# Nanobody substitutions against UPF0235 protein B5V00_15990

The target was the bacterial UPF0235 protein B5V00_15990.

Target sequence: MPCLQSTADGVVLAILVQPRASRNQLVGMQGNELKVRLTSPPVEGAANKLCGRFFSKLFGIARGQVELIAGDKSRHKRLLLHGVSESDARRVLSEYLPSDS

Starting nanobody, numbered sequentially along the chain: EVQLVESGGGLVQPGGSLRLSCAASGFSFSDDIFIGWVRRAPGKGEELVARILPSLDLTSYADSVKGRFTISADISKNTAYLQMNSLRVEDTAVYYCAKAKGDRALSPSDYDYWGQGTLVTVSS

Modelled complex:
């Protein structure tokens, strides 16, 4: 998956965040990024906090294992998932992305 | 005290639909807690058919029910639902609503509080 890149510390997930959604939702791939809708208000830091919470639960890892490494003030964010392999991340995303919705 | 009360079971013909409800008390769906639907059929073990994290709208399904069952929740009513469509004889089981112990929530053993169950019978 083009949104995943292996590193020594885990896997980097490239995401495109759509804030102010009515519900949280993994949408699908948009270019090389995983599009996600989040209910966060357009307040500085709110989307970043919700990203950490959402993806830690999605991958079944501790909140501290999800690190925002780029895109602090951008919809285009990169998250390092500590201790997660690219193959495990691919498996998890396949489970949570229902057929094209 | 954590309690889970299922309802909505009954007898239905193959191809039919049922909607199960699970009213929860003793914890809030606004907390980051998974709720699952587990079924037990005669002569078979337990199967986690669906789970939801209501606070974050995360859902997943067993392959046996994908495309036919939909799990949902209403946080304001502290209630989860399982919409079962295109029912088959193989779906006959007692369906339990369960609260997860922790973050794994991937198999029946990851759930520590269970309701009494509601019987679903699919037969012509």
């Amino acid at each position: 998956m083009p949104c995943l890149q292996s590193t020594a510390d885990g896997v980097v997930l490239a995401i495109l965040v759509q804030p102010r959604a009515s519900r949280n939702q993994l949408v699908g791939m948009q270019g090389n990024e995983l599009k996600v809708r989040l209910t966060s208000p357009p307040v500085e830091g709110a989307a970043n906090k919700l990203c950490g919470r959402f993806f830690s639960k999605l991958f079944g890892i501790a909140r501290g294992q999800v690190e925002l490494i780029a895109g602090d003030k951008s919809r285009h964010k990169r998250l390092l998932l500590h201790g997660v392999s690219e193959s495990d991340a691919r498996r998890v995303l396949s489970e949570y992305l229902p057929s094209d919705s | 005290e954590v309690q889970l009360v299922e309802s909505g079971g009954g007898l239905v013909q193959p191809g039919g639909s049922l909607r199960l409800s699970c009213a929860a008390s003793g914890f809030s769906f606004s907390d980051d807690i998974f709720i699952g639907w587990v079924r037990r059929a005669p002569g078979k073990g337990e199967e986690l058919v669906a789970r939801i994290l209501p606070s974050l709208d995360l859902t997943s399904y067993a392959d046996s029910v994908k495309g036919r069952f939909t799990i949902s929740a209403d946080i304001s009513k502290n209630t989860a639902y399982l919409q079962m469509n295109s029912l088959r004889v193989e779906d006959t089981a007692v369906y339990y609503c369960a609260k997860a112990k922790g973050d794994r929530a991937l198999s029946p053993s990851d759930y520590d509080y269970w309701g009494q169950g509601t019987l679903v019978t699919v037969s012509s």

All structures and effects on binding were computed rather than measured, with each verdict resting on a model's assessment of the interface.

## CDR1 and CDR2 at target R53, K57 and N24

We began with D32E in the nanobody's CDR1, which was predicted to diminish binding. The aspartate had formed a salt bridge with target R53 and a backbone hydrogen bond to target K57. Glutamate offered the same charge on a longer arm, but the variant could not be placed reliably, so its contacts were unknown.

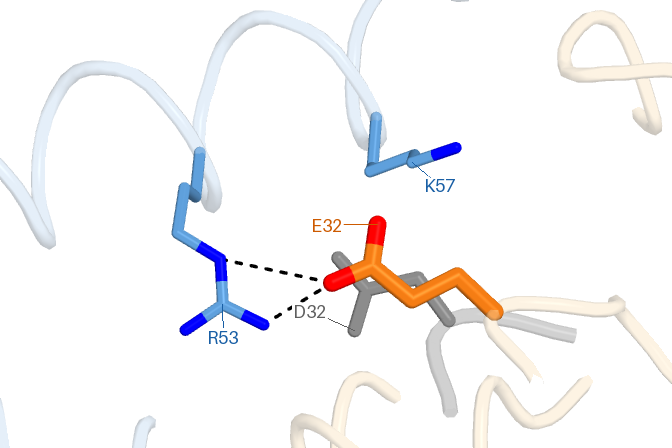
D32E beside target R53 and K57, with the old side chain in gray, the new one in orange and target residues in blue. Dashes in these pictures mark polar contacts in a single prediction; a bond that most other predictions lack is treated as absent in the text.

D57N, in CDR2, left predicted binding about the same. Like aspartate, asparagine hydrogen-bonded to the backbone of target N24, although it no longer rested against that residue, and binder D32 lost its backbone bond to target K57. The charge seemed dispensable, and the starting design remained the incumbent.

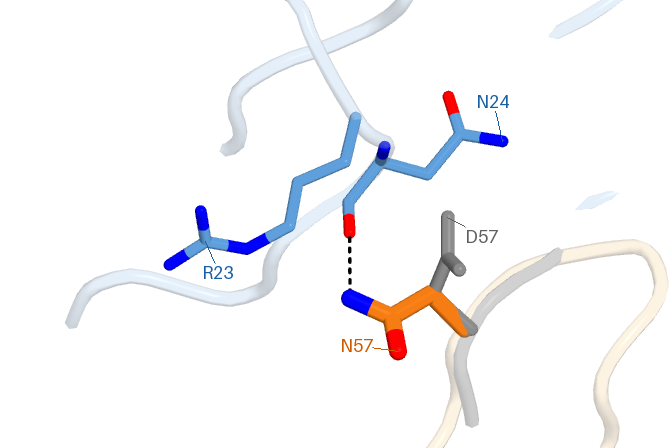
D57N beside target R23 and N24.

Back in CDR1, F34W was predicted to boost binding and was carried forward. Phenylalanine had only grazed target K57, while tryptophan grazed both K57 and Y96. Elsewhere, binder D57 gained a hydrogen bond to target N24, and binder L58 lost its packing against target Y96. The larger ring may have adjusted how neighbouring loops sat, since its own light contacts explained little.

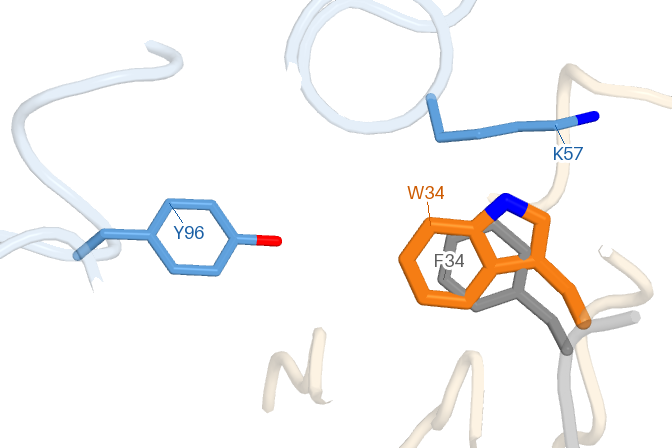
F34W with target K57 and Y96.

## CDR3 and the target loop around I61

With D103E, predicted binding hardly moved, and the incumbent stayed. Aspartate had lain against target K57 and formed a salt bridge with it. The longer glutamate kept that bridge but leaned on target I61 instead, apparently an even trade.

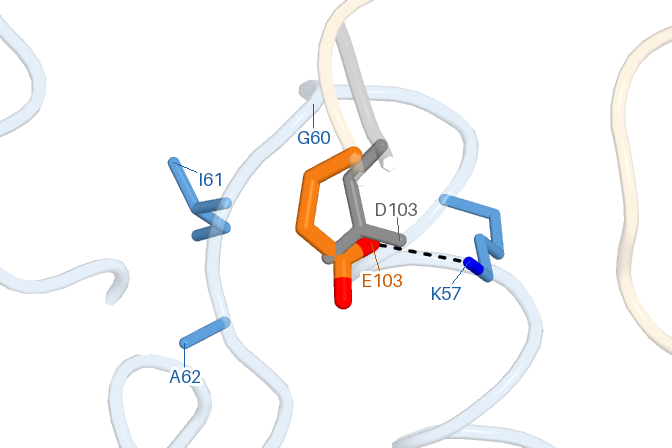
D103E with target K57, G60, I61 and A62.

The next step, D103N, brought a predicted boost in binding and joined F34W in the incumbent. A hydrogen bond replaced the salt bridge to target K57. Asparagine also nestled against target K57, G60 and I61 and hydrogen-bonded to the I61 backbone. A neutral residue plausibly suited this loop because it costs less to draw out of water than a carboxylate.

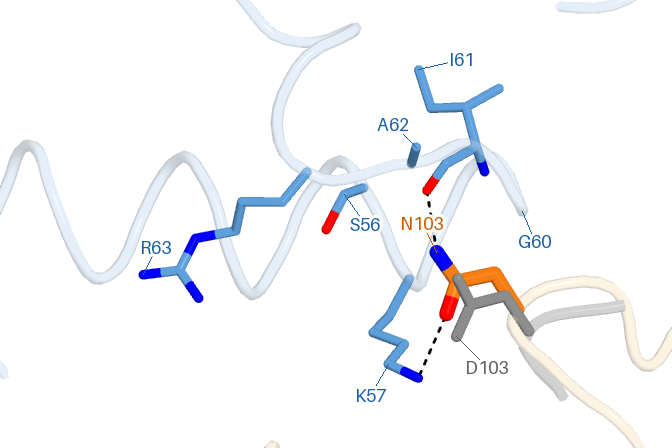
D103N along the target stretch from S56 to R63.

## CDR2 and the target helix carrying F54

At binder position 58, L58F was predicted to diminish binding sharply. The leucine had sat against target F54, K57 and L58, a largely hydrophobic surface that included the lysine's carbon chain. Phenylalanine was also hydrophobic, yet it yielded no dependable model of the complex.

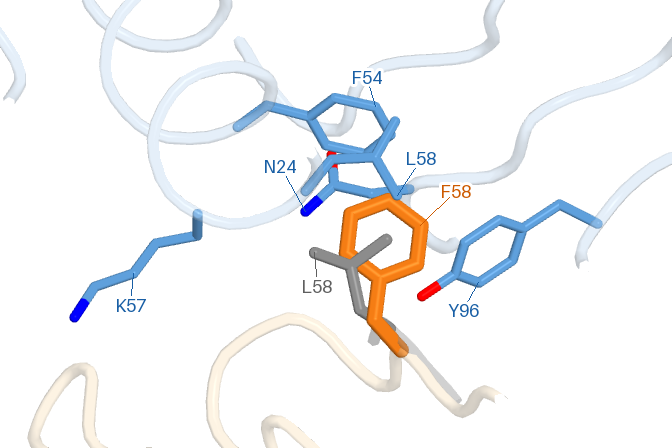
Binder L58F among target F54, K57, L58 and Y96.

L58W likewise caused a large predicted loss of binding, and the nanobody's placement was again uncertain. Together, these aromatic substitutions suggested that the site accommodated a branched aliphatic chain better than a broad, rigid ring. The incumbent kept its leucine.

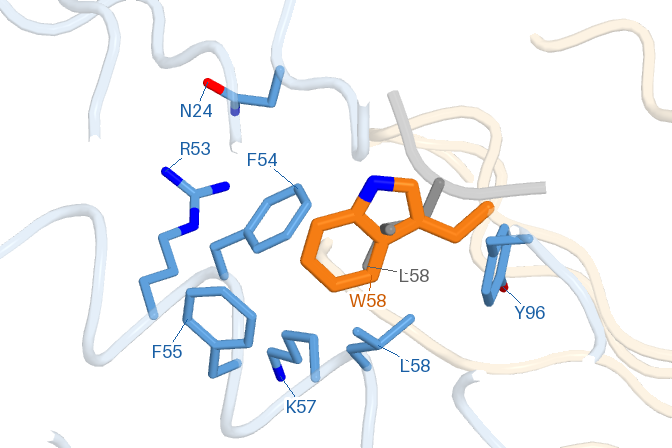
Binder L58W among target R53, F54, K57, L58 and Y96.

Nearby, L53V was predicted to boost binding, making F34W/L53V/D103N the incumbent. Both leucine and valine packed against target K57, and binder D57 gave up the hydrogen bond to target N24 that it had gained earlier. These contacts did not explain the improvement, though the compact valine may have fitted more comfortably.

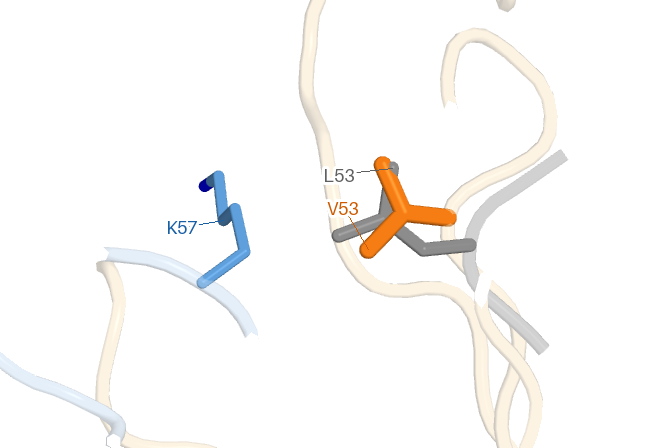
Binder L53V next to target K57.

## CDR1 and its approach to target K57

For F29N, the prediction was diminished binding, so phenylalanine stayed. Neither residue made lasting contact with the target, leaving no direct explanation. A phenylalanine in this part of a nanobody often anchors CDR1 to the core, and a small polar replacement may have loosened the loop.

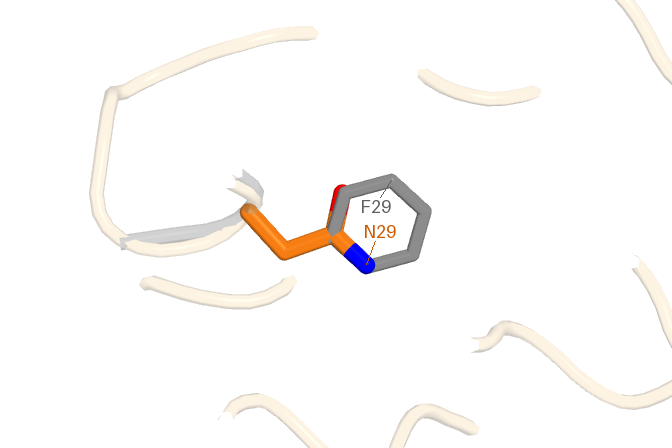
F29N, with no target residue close enough to be drawn.

I33V made little difference to predicted binding and was not kept. Isoleucine and valine each merely brushed target K57, so the missing carbon probably had little work to do at the interface.

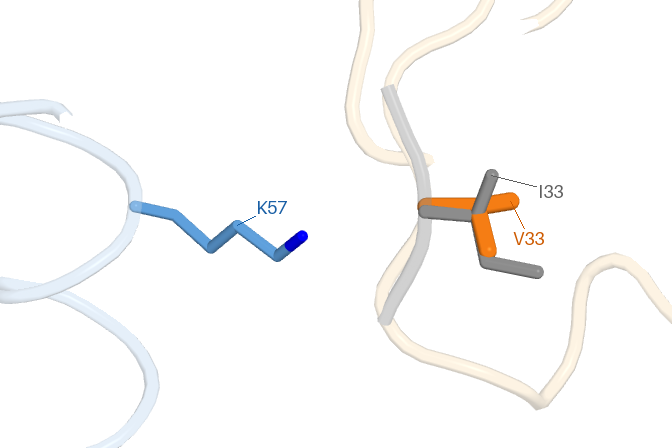
I33V near target K57.

The substitution W34Y was predicted to diminish binding. In the incumbent, tryptophan by now packed against target K57. Tyrosine did too, and added a hydrogen bond to that residue's backbone. However, binder N103 lost its hydrogen bond to target K57 and its packing against target K57 and G60. The local gain seemed to be outweighed by the cost to CDR3, and tryptophan was retained.

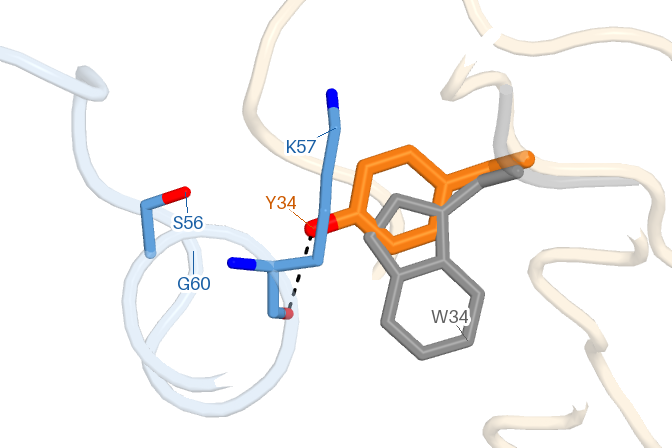
W34Y with target S56, K57 and G60.

## The target helix and the loops at N24 and I61

In CDR2, L56K was predicted to diminish binding greatly and was set aside. Leucine had fitted against target R53, F54 and K57, with a backbone hydrogen bond to target N24. Lysine scarcely reached K57, and the nanobody shifted, plausibly because a positive charge was unwelcome beside those basic residues.

In the shifted complex, binder D32 switched its salt bridge from target R53 to K57, binder L58 left target F54, and binder S60 lost its hydrogen bond to target E95. New contacts, from binder R51 to the target L58 backbone and from binder Y61 to target E95, apparently did not compensate.

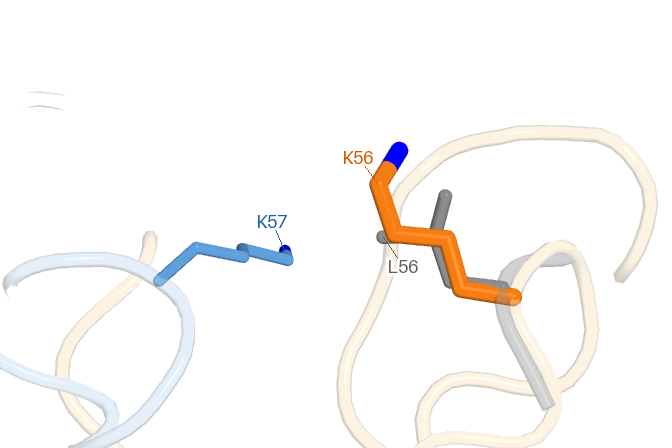
L56K near target K57, with the old binder laid onto the new pose.

In CDR3, N103P had no appreciable effect on predicted binding, and asparagine stayed. Proline settled against target I61 and A62, without asparagine's hydrogen bonds to target K57 and the I61 backbone. This suggested that the earlier gain owed more to shedding the negative charge while touching the loop than to those particular bonds.

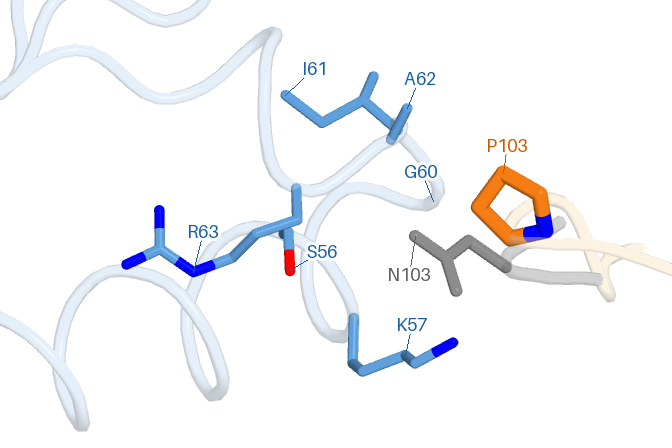
N103P along target S56 to R63.

A steep drop in predicted binding followed D57L, which was not adopted. Aspartate's hydrogen bond to the target N24 backbone disappeared, and leucine made only glancing contact with target R23. A greasy side chain may have been poorly accommodated beside this polar loop.

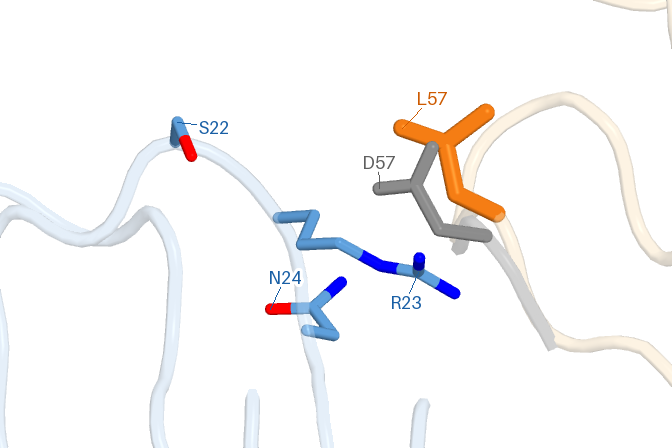
D57L beside target S22, R23 and N24.

At the same position, D57G left predicted binding essentially unchanged. Glycine also gave up the bond to target N24 and made no consistent target contact at all. The leucine penalty therefore probably came from its hydrophobic bulk more than from the missing bond. Aspartate remained in the incumbent.

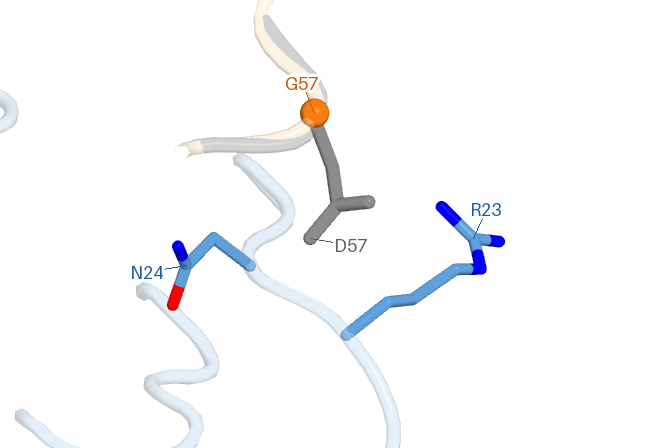
D57G beside target R23 and N24.

With N103H, binding was predicted to hold level, so the incumbent stood. Like proline, histidine traded asparagine's hydrogen bonds for a position against target I61 and A62, while binder D32 picked up packing against target K57. Quite different, largely uncharged side chains thus appeared to serve equally well.

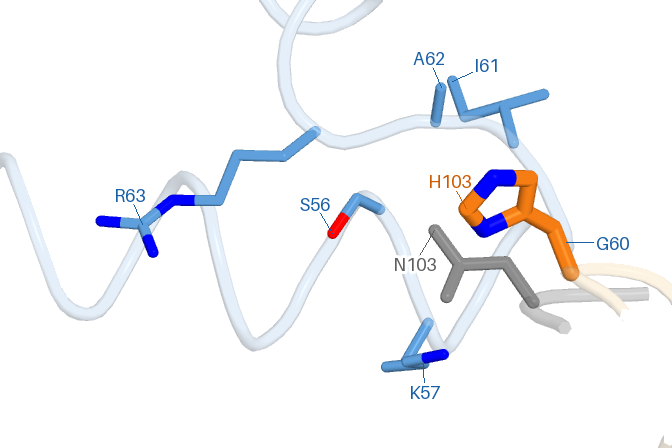
N103H along target S56 to R63.

## Binder side chains around target R53 and K57

L56Y strongly diminished predicted binding, and leucine was kept. Tyrosine still lay against target F54 and K57 and also pressed on target N24, but it lacked leucine's packing against target R53 and the backbone hydrogen bond to N24. Taken with the lysine result, this pointed to a site selective for both shape and nonpolar character.

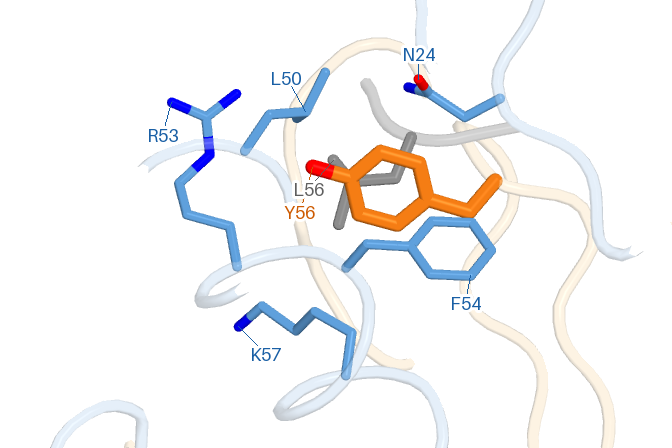
L56Y among target N24, L50, R53, F54 and K57.

The step to V53A was predicted to diminish binding, so valine stayed. Alanine still touched target K57, and the contacts alone did not separate the variants. Since valine had also outranked leucine, an intermediate size seemed to fill the space best.

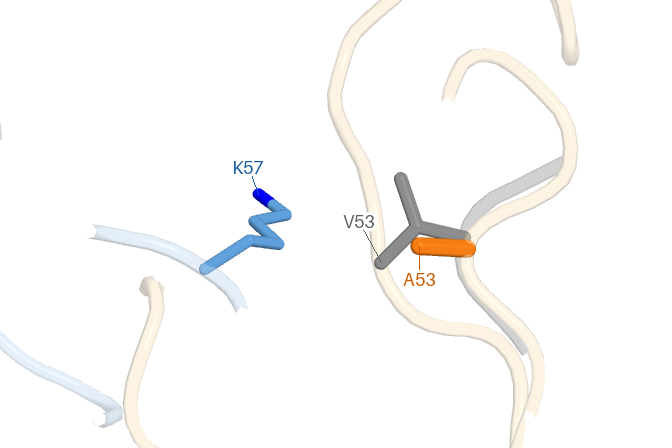
Binder V53A next to target K57.

Applied to the F34W/L53V/D103N incumbent, D32E was predicted to diminish binding severely. Glutamate preserved the salt bridge to target R53 and the backbone hydrogen bond to target K57, and even added packing against R53. However, binder L56 lost its packing against target F54. Accommodating the longer side chain may have disturbed the neighbouring hydrophobic contact, a reading compatible with the same substitution's loss on the starting design.

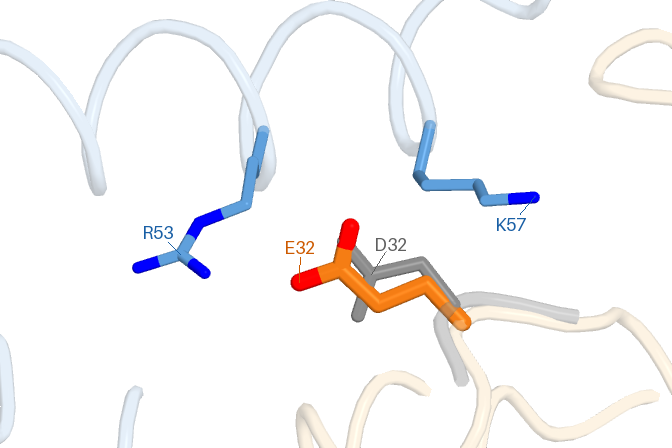
D32E with target R53 and K57.

## The interface as a whole

The best design of the series was F34W/L53V/D103N, whose substitutions together were predicted to boost binding greatly over the start. Its interface was modelled with confidence.

Final nanobody: EVQLVESGGGLVQPGGSLRLSCAASGFSFSDDIWIGWVRRAPGKGEELVARIVPSLDLTSYADSVKGRFTISADISKNTAYLQMNSLRVEDTAVYYCAKAKGNRALSPSDYDYWGQGTLVTVSS

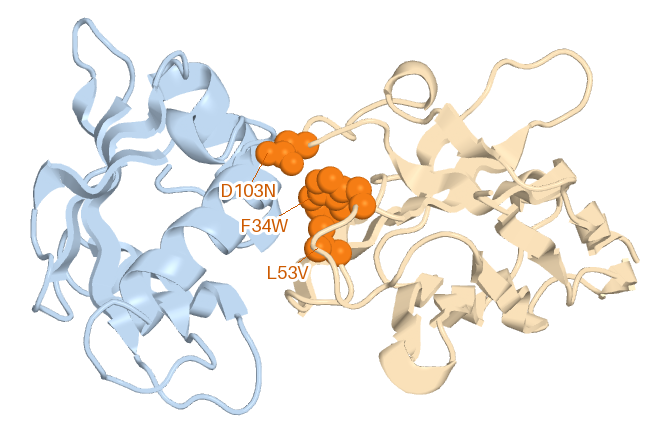
The final complex, with the target in pale blue, the binder in pale orange and the side chains of F34W/L53V/D103N as orange spheres.

The predictions favored a binder that surrounded target K57 and covered the adjacent F54. That meant leucines at binder positions 56 and 58, valine at 53 and tryptophan at 34, with a short aspartate at 32 pairing with target R53. Binder T59 also hydrogen-bonded to target Y96, and binder S60 and Y61 to target E95, although these positions were never varied.

The edges allowed more freedom. At binder position 103, asparagine, proline and histidine fared alike, with asparagine outranking aspartate, while position 57 accepted aspartate, asparagine or glycine.

The predictions argued against aromatic rings at binder positions 56 and 58, lysine at 56, leucine at 57 and glutamate at 32. Less strongly, they disfavored alanine at 53, tyrosine at 34 and asparagine in place of F29. Overall, they favored side chains closely sized to the target helix, and an added hydrogen bond or salt bridge did not make up for disturbed packing nearby.